Substitutions in a nanobody against an Enterobacterales repressor

Target, a repressor from Enterobacterales (possibly one domain of it): MPTVSNRLKMIINKLGIKQKDVANLTNLSPQTISYILTNDVEKSFYTYQIALGLGINPEWLANGIGKIFLDKTIEIPCYDSISDLKSDLPNLKKKTLVKNISFIIYSFSVFLDKRNSVICGVAPEKLLQKKEYLCILGNEYYLLENVENKDNYDLCFLVLEKRKSNLK

Starting nanobody, numbered sequentially along the chain like the target: QVQLVEYGGGSVQAGGYLRLSCVASGSISIFDIMGWYRQAPGKERELVASIFSNGRTDYADSVKGRFTISRDNAKNTVYLQMNSLKPEDTAVYYCAAIQFGLGITSYWGQGTQVTVSS

Structure prediction before any mutation:
Amino acid sequence: MPTVSNRLKMIINKLGIKQKDVANLTNLSPQTISYILTNDVEKSFYTYQIALGLGINPEWLANGIGKIFLDKTIEIPCYDSISDLKSDLPNLKKKTLVKNISFIIYSFSVFLDKRNSVICGVAPEKLLQKKEYLCILGNEYYLLENVENKDNYDLCFLVLEKRKSNLK
Amino acid sequence: QVQLVEYGGGSVQAGGYLRLSCVASGSISIFDIMGWYRQAPGKERELVASIFSNGRTDYADSVKGRFTISRDNAKNTVYLQMNSLKPEDTAVYYCAAIQFGLGITSYWGQGTQVTVSS
Repeated sequence: MPTVSNRLKMIINKLGIKQKDVANLTNLSPQTISYILTNDVEKSFYTYQIALGLGINPEWLANGIGKIFLDKTIEIPCYDSISDLKSDLPNLKKKTLVKNISFIIYSFSVFLDKRNSVICGVAPEKLLQKKEYLCILGNEYYLLENVENKDNYDLCFLVLEKRKSNLK
Repeated sequence: QVQLVEYGGGSVQAGGYLRLSCVASGSISIFDIMGWYRQAPGKERELVASIFSNGRTDYADSVKGRFTISRDNAKNTVYLQMNSLKPEDTAVYYCAAIQFGLGITSYWGQGTQVTVSS
């Protein structure tokens, strides 16, 4: 990936997000993001701001040096059930620790049942092929790999990781 | 940063009606969920009605058939039409807006009092 444009295109595809999501997450205009993506930009004044907004390594975005994602553990919100998620009632005494989830873009975890939970992030406006999504309709949820139209569901989230705990 | 302000609260006799409005300081089309919550004295806050970005609505069992949530994206406003009011509907009603994955998950209004007398 020889340019900032190429590296940014790669991250957008990897995260399953679009240009307006990048603009929102980085607090930059959509026009600035579009210019960087379409003009094969080798260097950009906005490199650090973009990297911080996307939660990626700024040295990698700027120069291609090091890992894309910094090796750190972060805490993300945990929801005990789909019902709690729909009401935004996180369990304030629980935290989900995530290592190397470097799509770092504000994620959460939710328990689907006593043993199974998923770590989710923002779903792109145009859903990607071969990505798994947690889709919620009424009181039902679905884990789907190929969602043709997210408007068929009340909520859709990109599944980043699935976890299974040992029941007691 | 979006601010939410509720309007339309007040006192009404049982069997009456009220319409609450929630006016947002910015576009409401960016939210995954908008909704109305209520909290009666000594009770936990409960979800009353939700409207999702796809337009589907959902209601607590206690208000189904009596309350209707709707939205007007052009006016950045969400409404709660409350019909056939009962004394047990007495509570502070809060508007909320939820956007996942962008740092701030939910935004809340200050609340508006609804009092239903016998």

Every structure and binding outcome here is computed rather than measured.

Step 1. The starting nanobody is the incumbent, the design to beat. Does Q99F/F100Y in its CDR3 give tighter, looser or the same predicted binding?

Prediction: tighter. F100 packs against target L85, F108 and F157. Y100 trades F108 for L155 and adds a hydrogen bond to the L85 backbone, while binder I104 and S106 gain packing on target D88. Position 99 has no steady contact either way. Tyrosine, a ring with a polar tip, is the likelier contributor, though neither substitution is tested alone. Both carry forward.

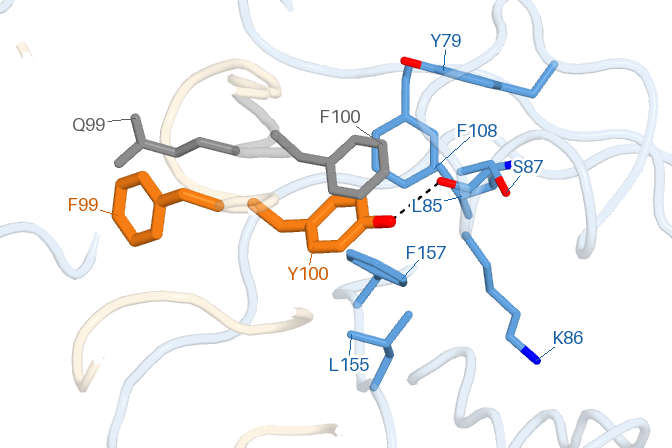
Q99F/F100Y near target L85, F108, L155 and F157, with old side chains gray, new ones orange and target residues blue. Each close-up shows one of several predicted models, with close polar atoms joined by dashes; the text follows the consensus of the predictions, so the two can differ.

Step 2. In your opinion, does F52H/Y100E push the predicted affinity up or down?

Prediction: far down, with no reliable pose. In the incumbent, CDR2 residue F52 rests on target K86 and D154, and Y100 lies against L85, L155 and F157. Histidine is more polar than phenylalanine, and glutamate brings a charge to a hydrophobic patch, so either could be responsible.

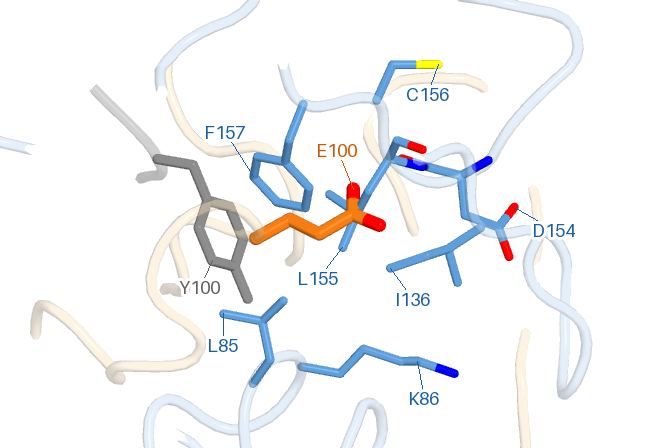
Y100E overlaid on the earlier pose, near target L85, L155 and F157.

Step 3. Which tag fits N54M/I98K/I104Y: better, worse or tie?

Prediction: far worse, and the model cannot place the binder with confidence. N54 in CDR2 normally hydrogen-bonds to the backbone of target D151 and Y153, which methionine's side chain cannot do. In CDR3, I98 packs on target S87 and D88, and I104 on Y79, D88 and F108. Lost bonds, a new charge and extra bulk are all plausible causes.

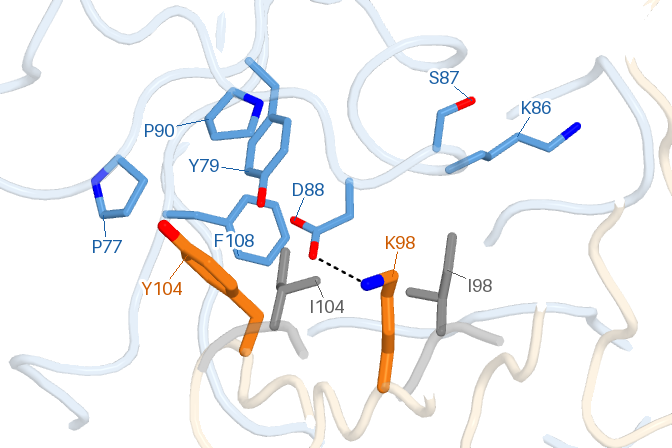
I98K/I104Y near target Y79, S87, D88 and F108.

Step 4. Could you say whether I28N, in CDR1, is favourable for predicted binding?

Prediction: no, unfavourable. Neither isoleucine nor asparagine holds a steady target contact here. Binder N54 loses its hydrogen bond to the target D151 backbone, which suggests an indirect effect, but the contacts do not show how it arises.

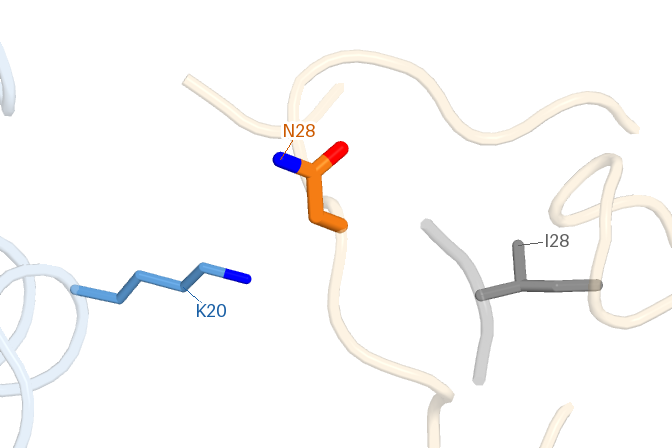
I28N near target K20, with the old binder overlaid on the new pose.

Step 5. What is your verdict on G101P/S106T in CDR3: tighter, looser or the same in the model?

Prediction: much looser. P101 packs on target V122, which glycine only grazes. T106 keeps serine's hydrogen bond to target D88 but not its packing there, and binder I98 loses contact with target S87. Proline's rigid backbone or threonine's branch may distort the loop. A new contact does not guarantee a better design.

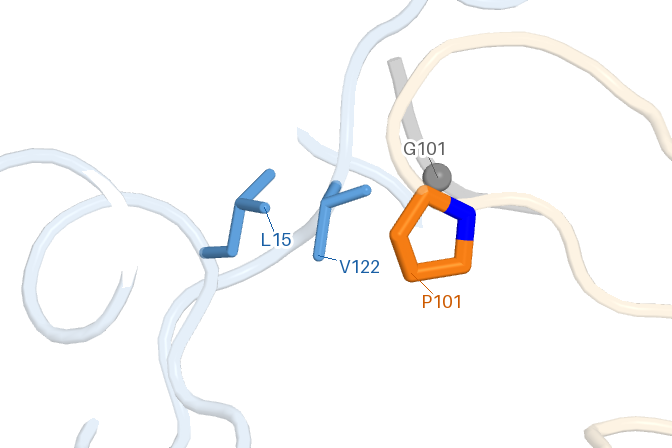
G101P near target L15 and V122.

Step 6. Which way does Y100R/G103A, also in CDR3, move the predicted affinity?

Prediction: sharply down, leaving no trustworthy pose. Binder G103 only brushes target Y106, whereas Y100 supplies both hydrophobic packing and the bond to the target L85 backbone. Arginine, like glutamate earlier, probably suits that patch poorly, although neither is tried alone.

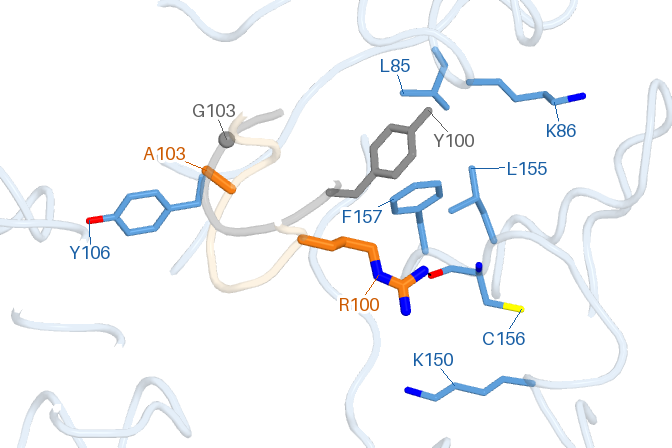
Y100R/G103A near target L85, Y106, L155 and F157.

Step 7. Would you tag I104P in CDR3 as better, worse or a tie?

Prediction: better. Proline keeps isoleucine's packing on target Y79 and F108 and gives up its contact with D88, while binder S106 gains a backbone hydrogen bond to D88. Proline's compact ring sits well against aromatic side chains and may hold the loop in a shape that favours this bond. The variant becomes the incumbent.

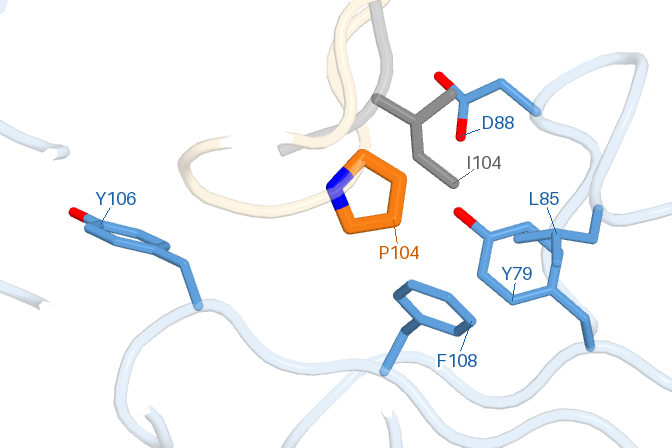
I104P near target Y79, D88 and F108.

Step 8. May I ask whether F52H/P104H is a favourable change for modelled binding?

Prediction: no, strongly unfavourable, and no dependable pose emerges. Polar histidines replace the phenylalanine on target K86 and D154 and the proline on target Y79 and F108. F52H has now appeared in two large losses, which makes it a suspect, but each time it has a companion.

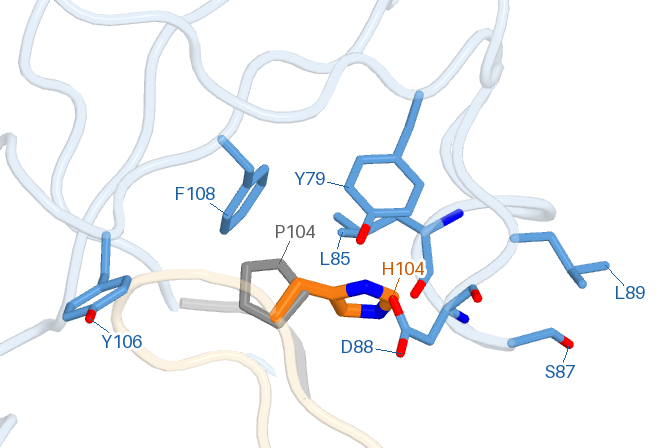
P104H overlaid on the earlier pose, near target Y79, D88 and F108.

Step 9. With I28N/S29F in CDR1 and T57A in CDR2, is predicted binding tighter, looser or the same?

Prediction: tighter. None of these positions steadily touches the target, before or after. Elsewhere, binder F52 gains packing on target L155, binder R56 comes close to the like-charged target K86, and framework Y37 loses its hydrogen bond and packing with target S87. These mixed changes do not explain the gain. I28N alone hurt an earlier incumbent, so context evidently matters. All three substitutions carry forward.

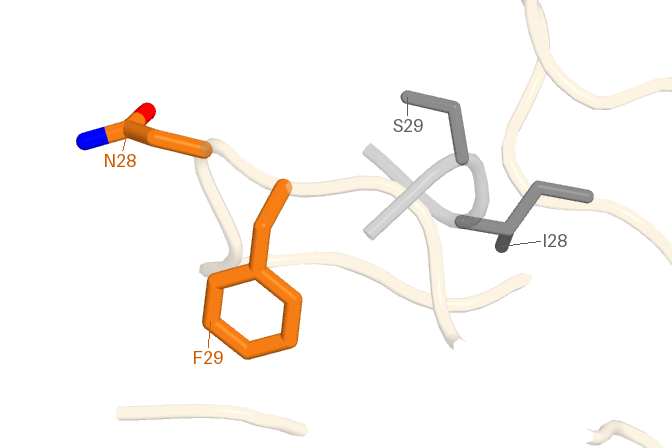
I28N/S29F, with no target residue close enough to be drawn.

Step 10. Do you expect F52Q/R56M/L102M to raise or lower the computed affinity?

Prediction: it falls steeply, and the binder has no convincing placement. The variant removes the F52 ring from target K86, D154 and L155, and methionine cannot reproduce R56's salt bridge to D154. It also alters L102, the CDR3 contact with target Y106. The CDR2 losses look more serious chemically, but the effects cannot be separated.

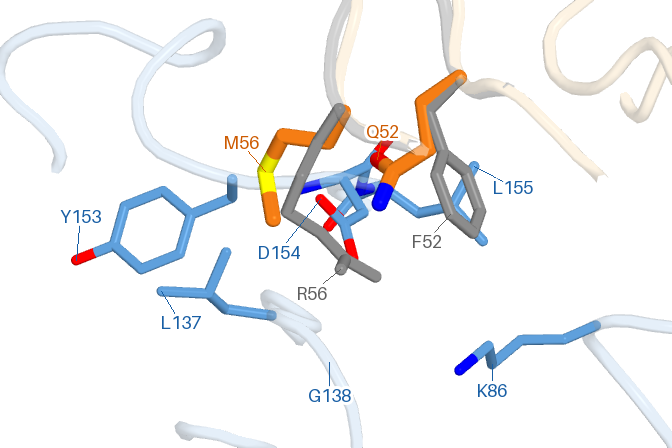
F52Q/R56M overlaid on the earlier pose, near target K86, D154 and L155.

Step 11. Better, worse or tie: how would you label P104I/T105D/S106H in CDR3?

Prediction: far worse, with the pose unresolved. Isoleucine at 104 supported a pose earlier, so that reversal alone seems an unlikely explanation. T105 lightly touches target D88, where aspartate could be repelled, and histidine may not fit where S106 bonds to D88 through both backbone and side chain.

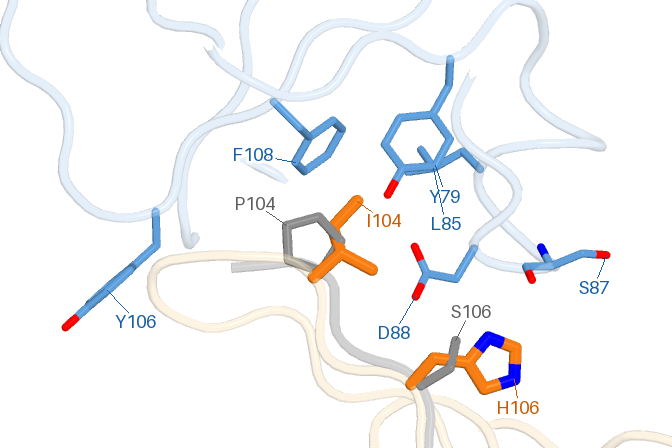
P104I/S106H overlaid on the earlier pose, near target Y79, D88 and F108.

Step 12. Could you judge whether F52I/N54Y/P104Y favours predicted binding?

Prediction: no, it is very unfavourable and yields no credible pose. Position 52 loses its aromatic face. Bulky tyrosines replace N54, which bonds to target D154 and the D151 and Y153 backbone, and P104, which lies against target Y79 and F108. Any of these could spoil the fit.

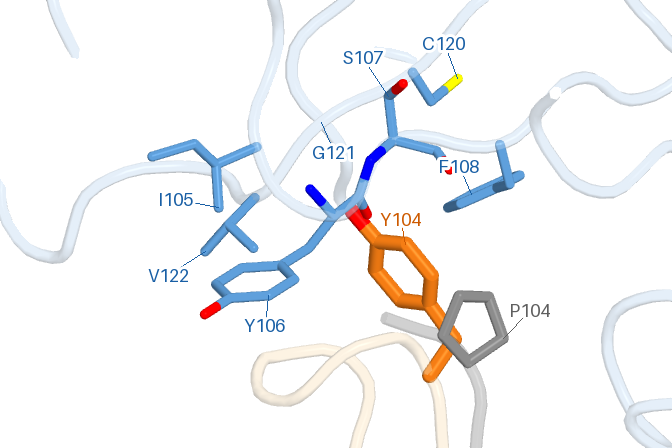
P104Y overlaid on the earlier pose, near target Y106, S107 and F108.

Step 13. What is the verdict on G103R in CDR3: tighter, looser or the same predicted binding?

Prediction: about the same. The pose shifts, and arginine grazes target L25 and S107 instead of Y106. The backbones of binder G101 and L102 gain hydrogen bonds to target S107, and binder N28 packs on target P30. Position 103 seems to have room, but the new contacts bring no net gain, and the incumbent stays.

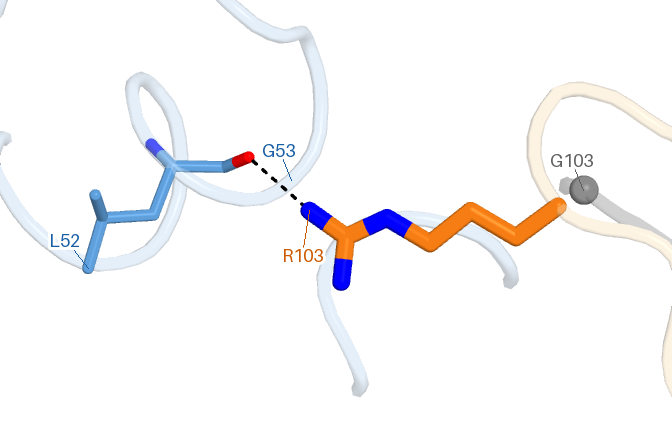
G103R near target L52 and G53.

Step 14. In your view, does F52N in CDR2 send the predicted affinity up or down?

Prediction: far down. Phenylalanine packs on target K86, D154 and L155, whereas asparagine scarcely reaches D154. Nearby, binder N54 loses its packing on target D151 and its hydrogen bond to D154. This substitution isolates position 52 and suggests that the ring both covers target surface and steadies CDR2, consistent with the losses in variants carrying histidine, glutamine or isoleucine there.

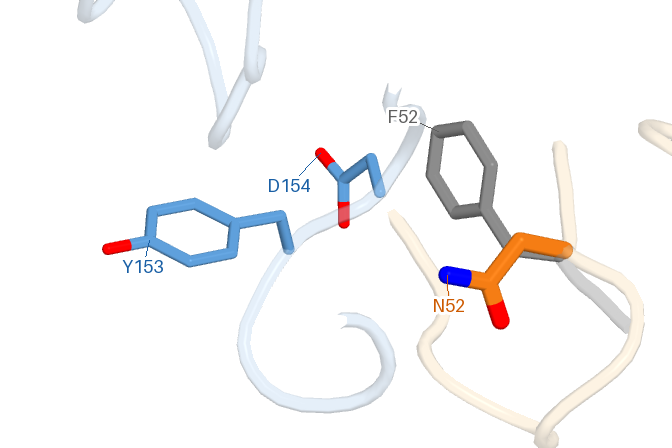
F52N near target Y153 and D154.

Step 15. How would you tag S106Q in CDR3: better, worse or tie?

Prediction: worse. Glutamine bonds to the backbone of target D88 and packs on D88 and P90, but serine's pair of hydrogen bonds is gone, and binder I98 loses contact with target S87. Serine's small size probably lets the loop sit close, in keeping with the threonine and histidine variants.

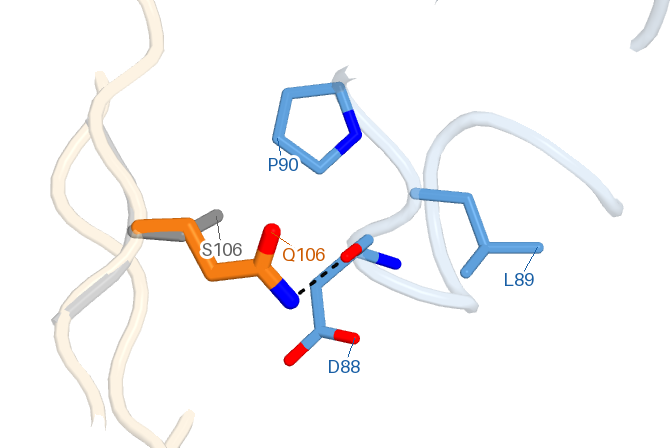
S106Q near target D88, L89 and P90.

Step 16. May I ask whether G103V in CDR3 helps predicted binding?

Prediction: neutral, neither helpful nor harmful. Valine makes no steady target contact. Binder N28 gains packing on target S29 and P30, and the binder G101 backbone bonds to target S107, again without net benefit. Glycine is evidently not essential here, but the incumbent keeps it.

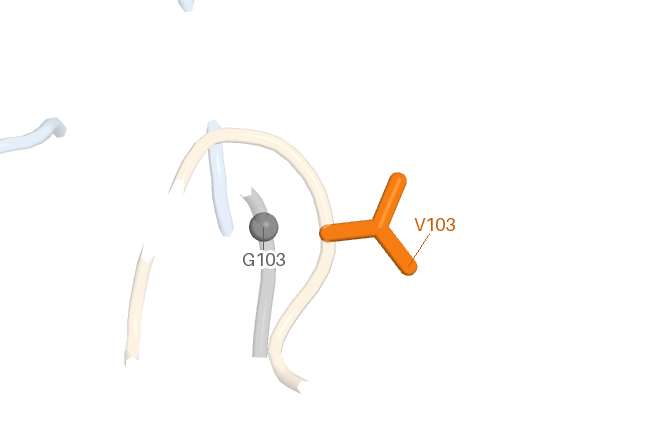
G103V, with no target residue close enough to be drawn.

Step 17. And your verdict on G103D: tighter, looser or the same in the model?

Prediction: much looser. The pose shifts, leaving aspartate in faint contact with target K95. Binder R56, F99 and Y100 gain packing on target L137, Y106 and Y79 respectively, but binder N54 loses its bond to target D154 and I98 its contact with target S87. Since arginine and valine are tolerated, the negative charge is a likelier cause than size.

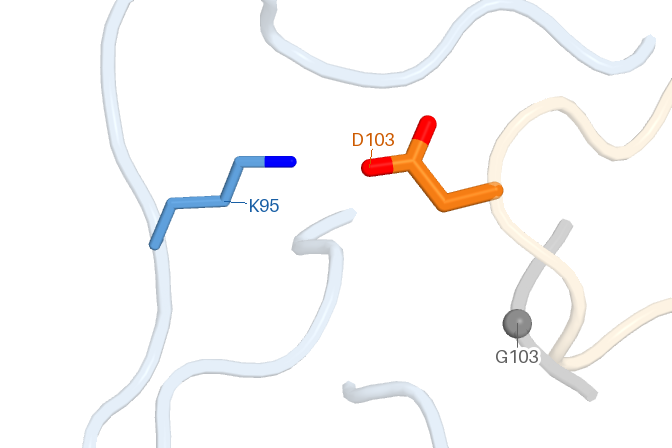
G103D near target K95.

The best design overall is the incumbent from step 9, carrying I28N/S29F/T57A/Q99F/F100Y/I104P. It is predicted to bind far better than the start, with moderate confidence in the modelled interface.

Its sequence: QVQLVEYGGGSVQAGGYLRLSCVASGSNFIFDIMGWYRQAPGKERELVASIFSNGRADYADSVKGRFTISRDNAKNTVYLQMNSLKPEDTAVYYCAAIFYGLGPTSYWGQGTQVTVSS

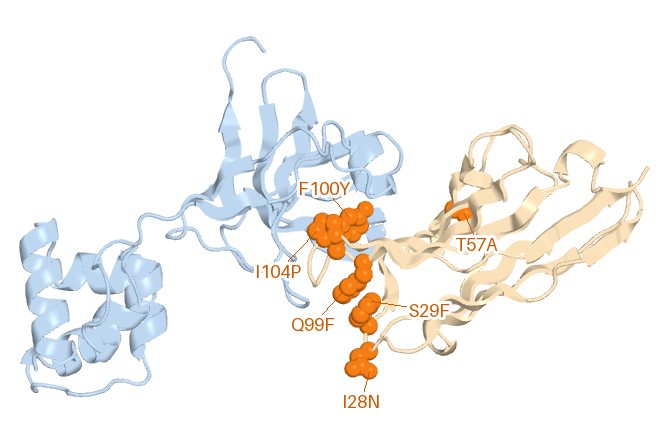
The final complex, with the target pale blue, the binder pale orange and side chains that differ from the start as orange spheres.

For this target, the predictions favour an aromatic ring at binder position 52, over target K86, D154 and L155, and tyrosine at 100, covering L85, L155 and F157 while bonding to the L85 backbone. They favour compact proline at 104 against target Y79 and F108, and small serine at 106 bonding to target D88. The best design also keeps binder N54 and R56 as polar partners for the target's D151 to D154 stretch, I98 on target S87 and D88, L102 on target Y106, and D32 and I33 on target L155, though none of these is varied alone.

The clearest substitutions to avoid in the modelled binder are asparagine at 52, glutamine at 106 and aspartate at 103, a position that otherwise accepts arginine or valine. Charge at 100, large rings at 104 and proline at 101 appear only in losing combinations, so those warnings are less certain. Binder positions without steady contact, such as 28, can still change the predicted outcome and are best judged in the context of the whole design.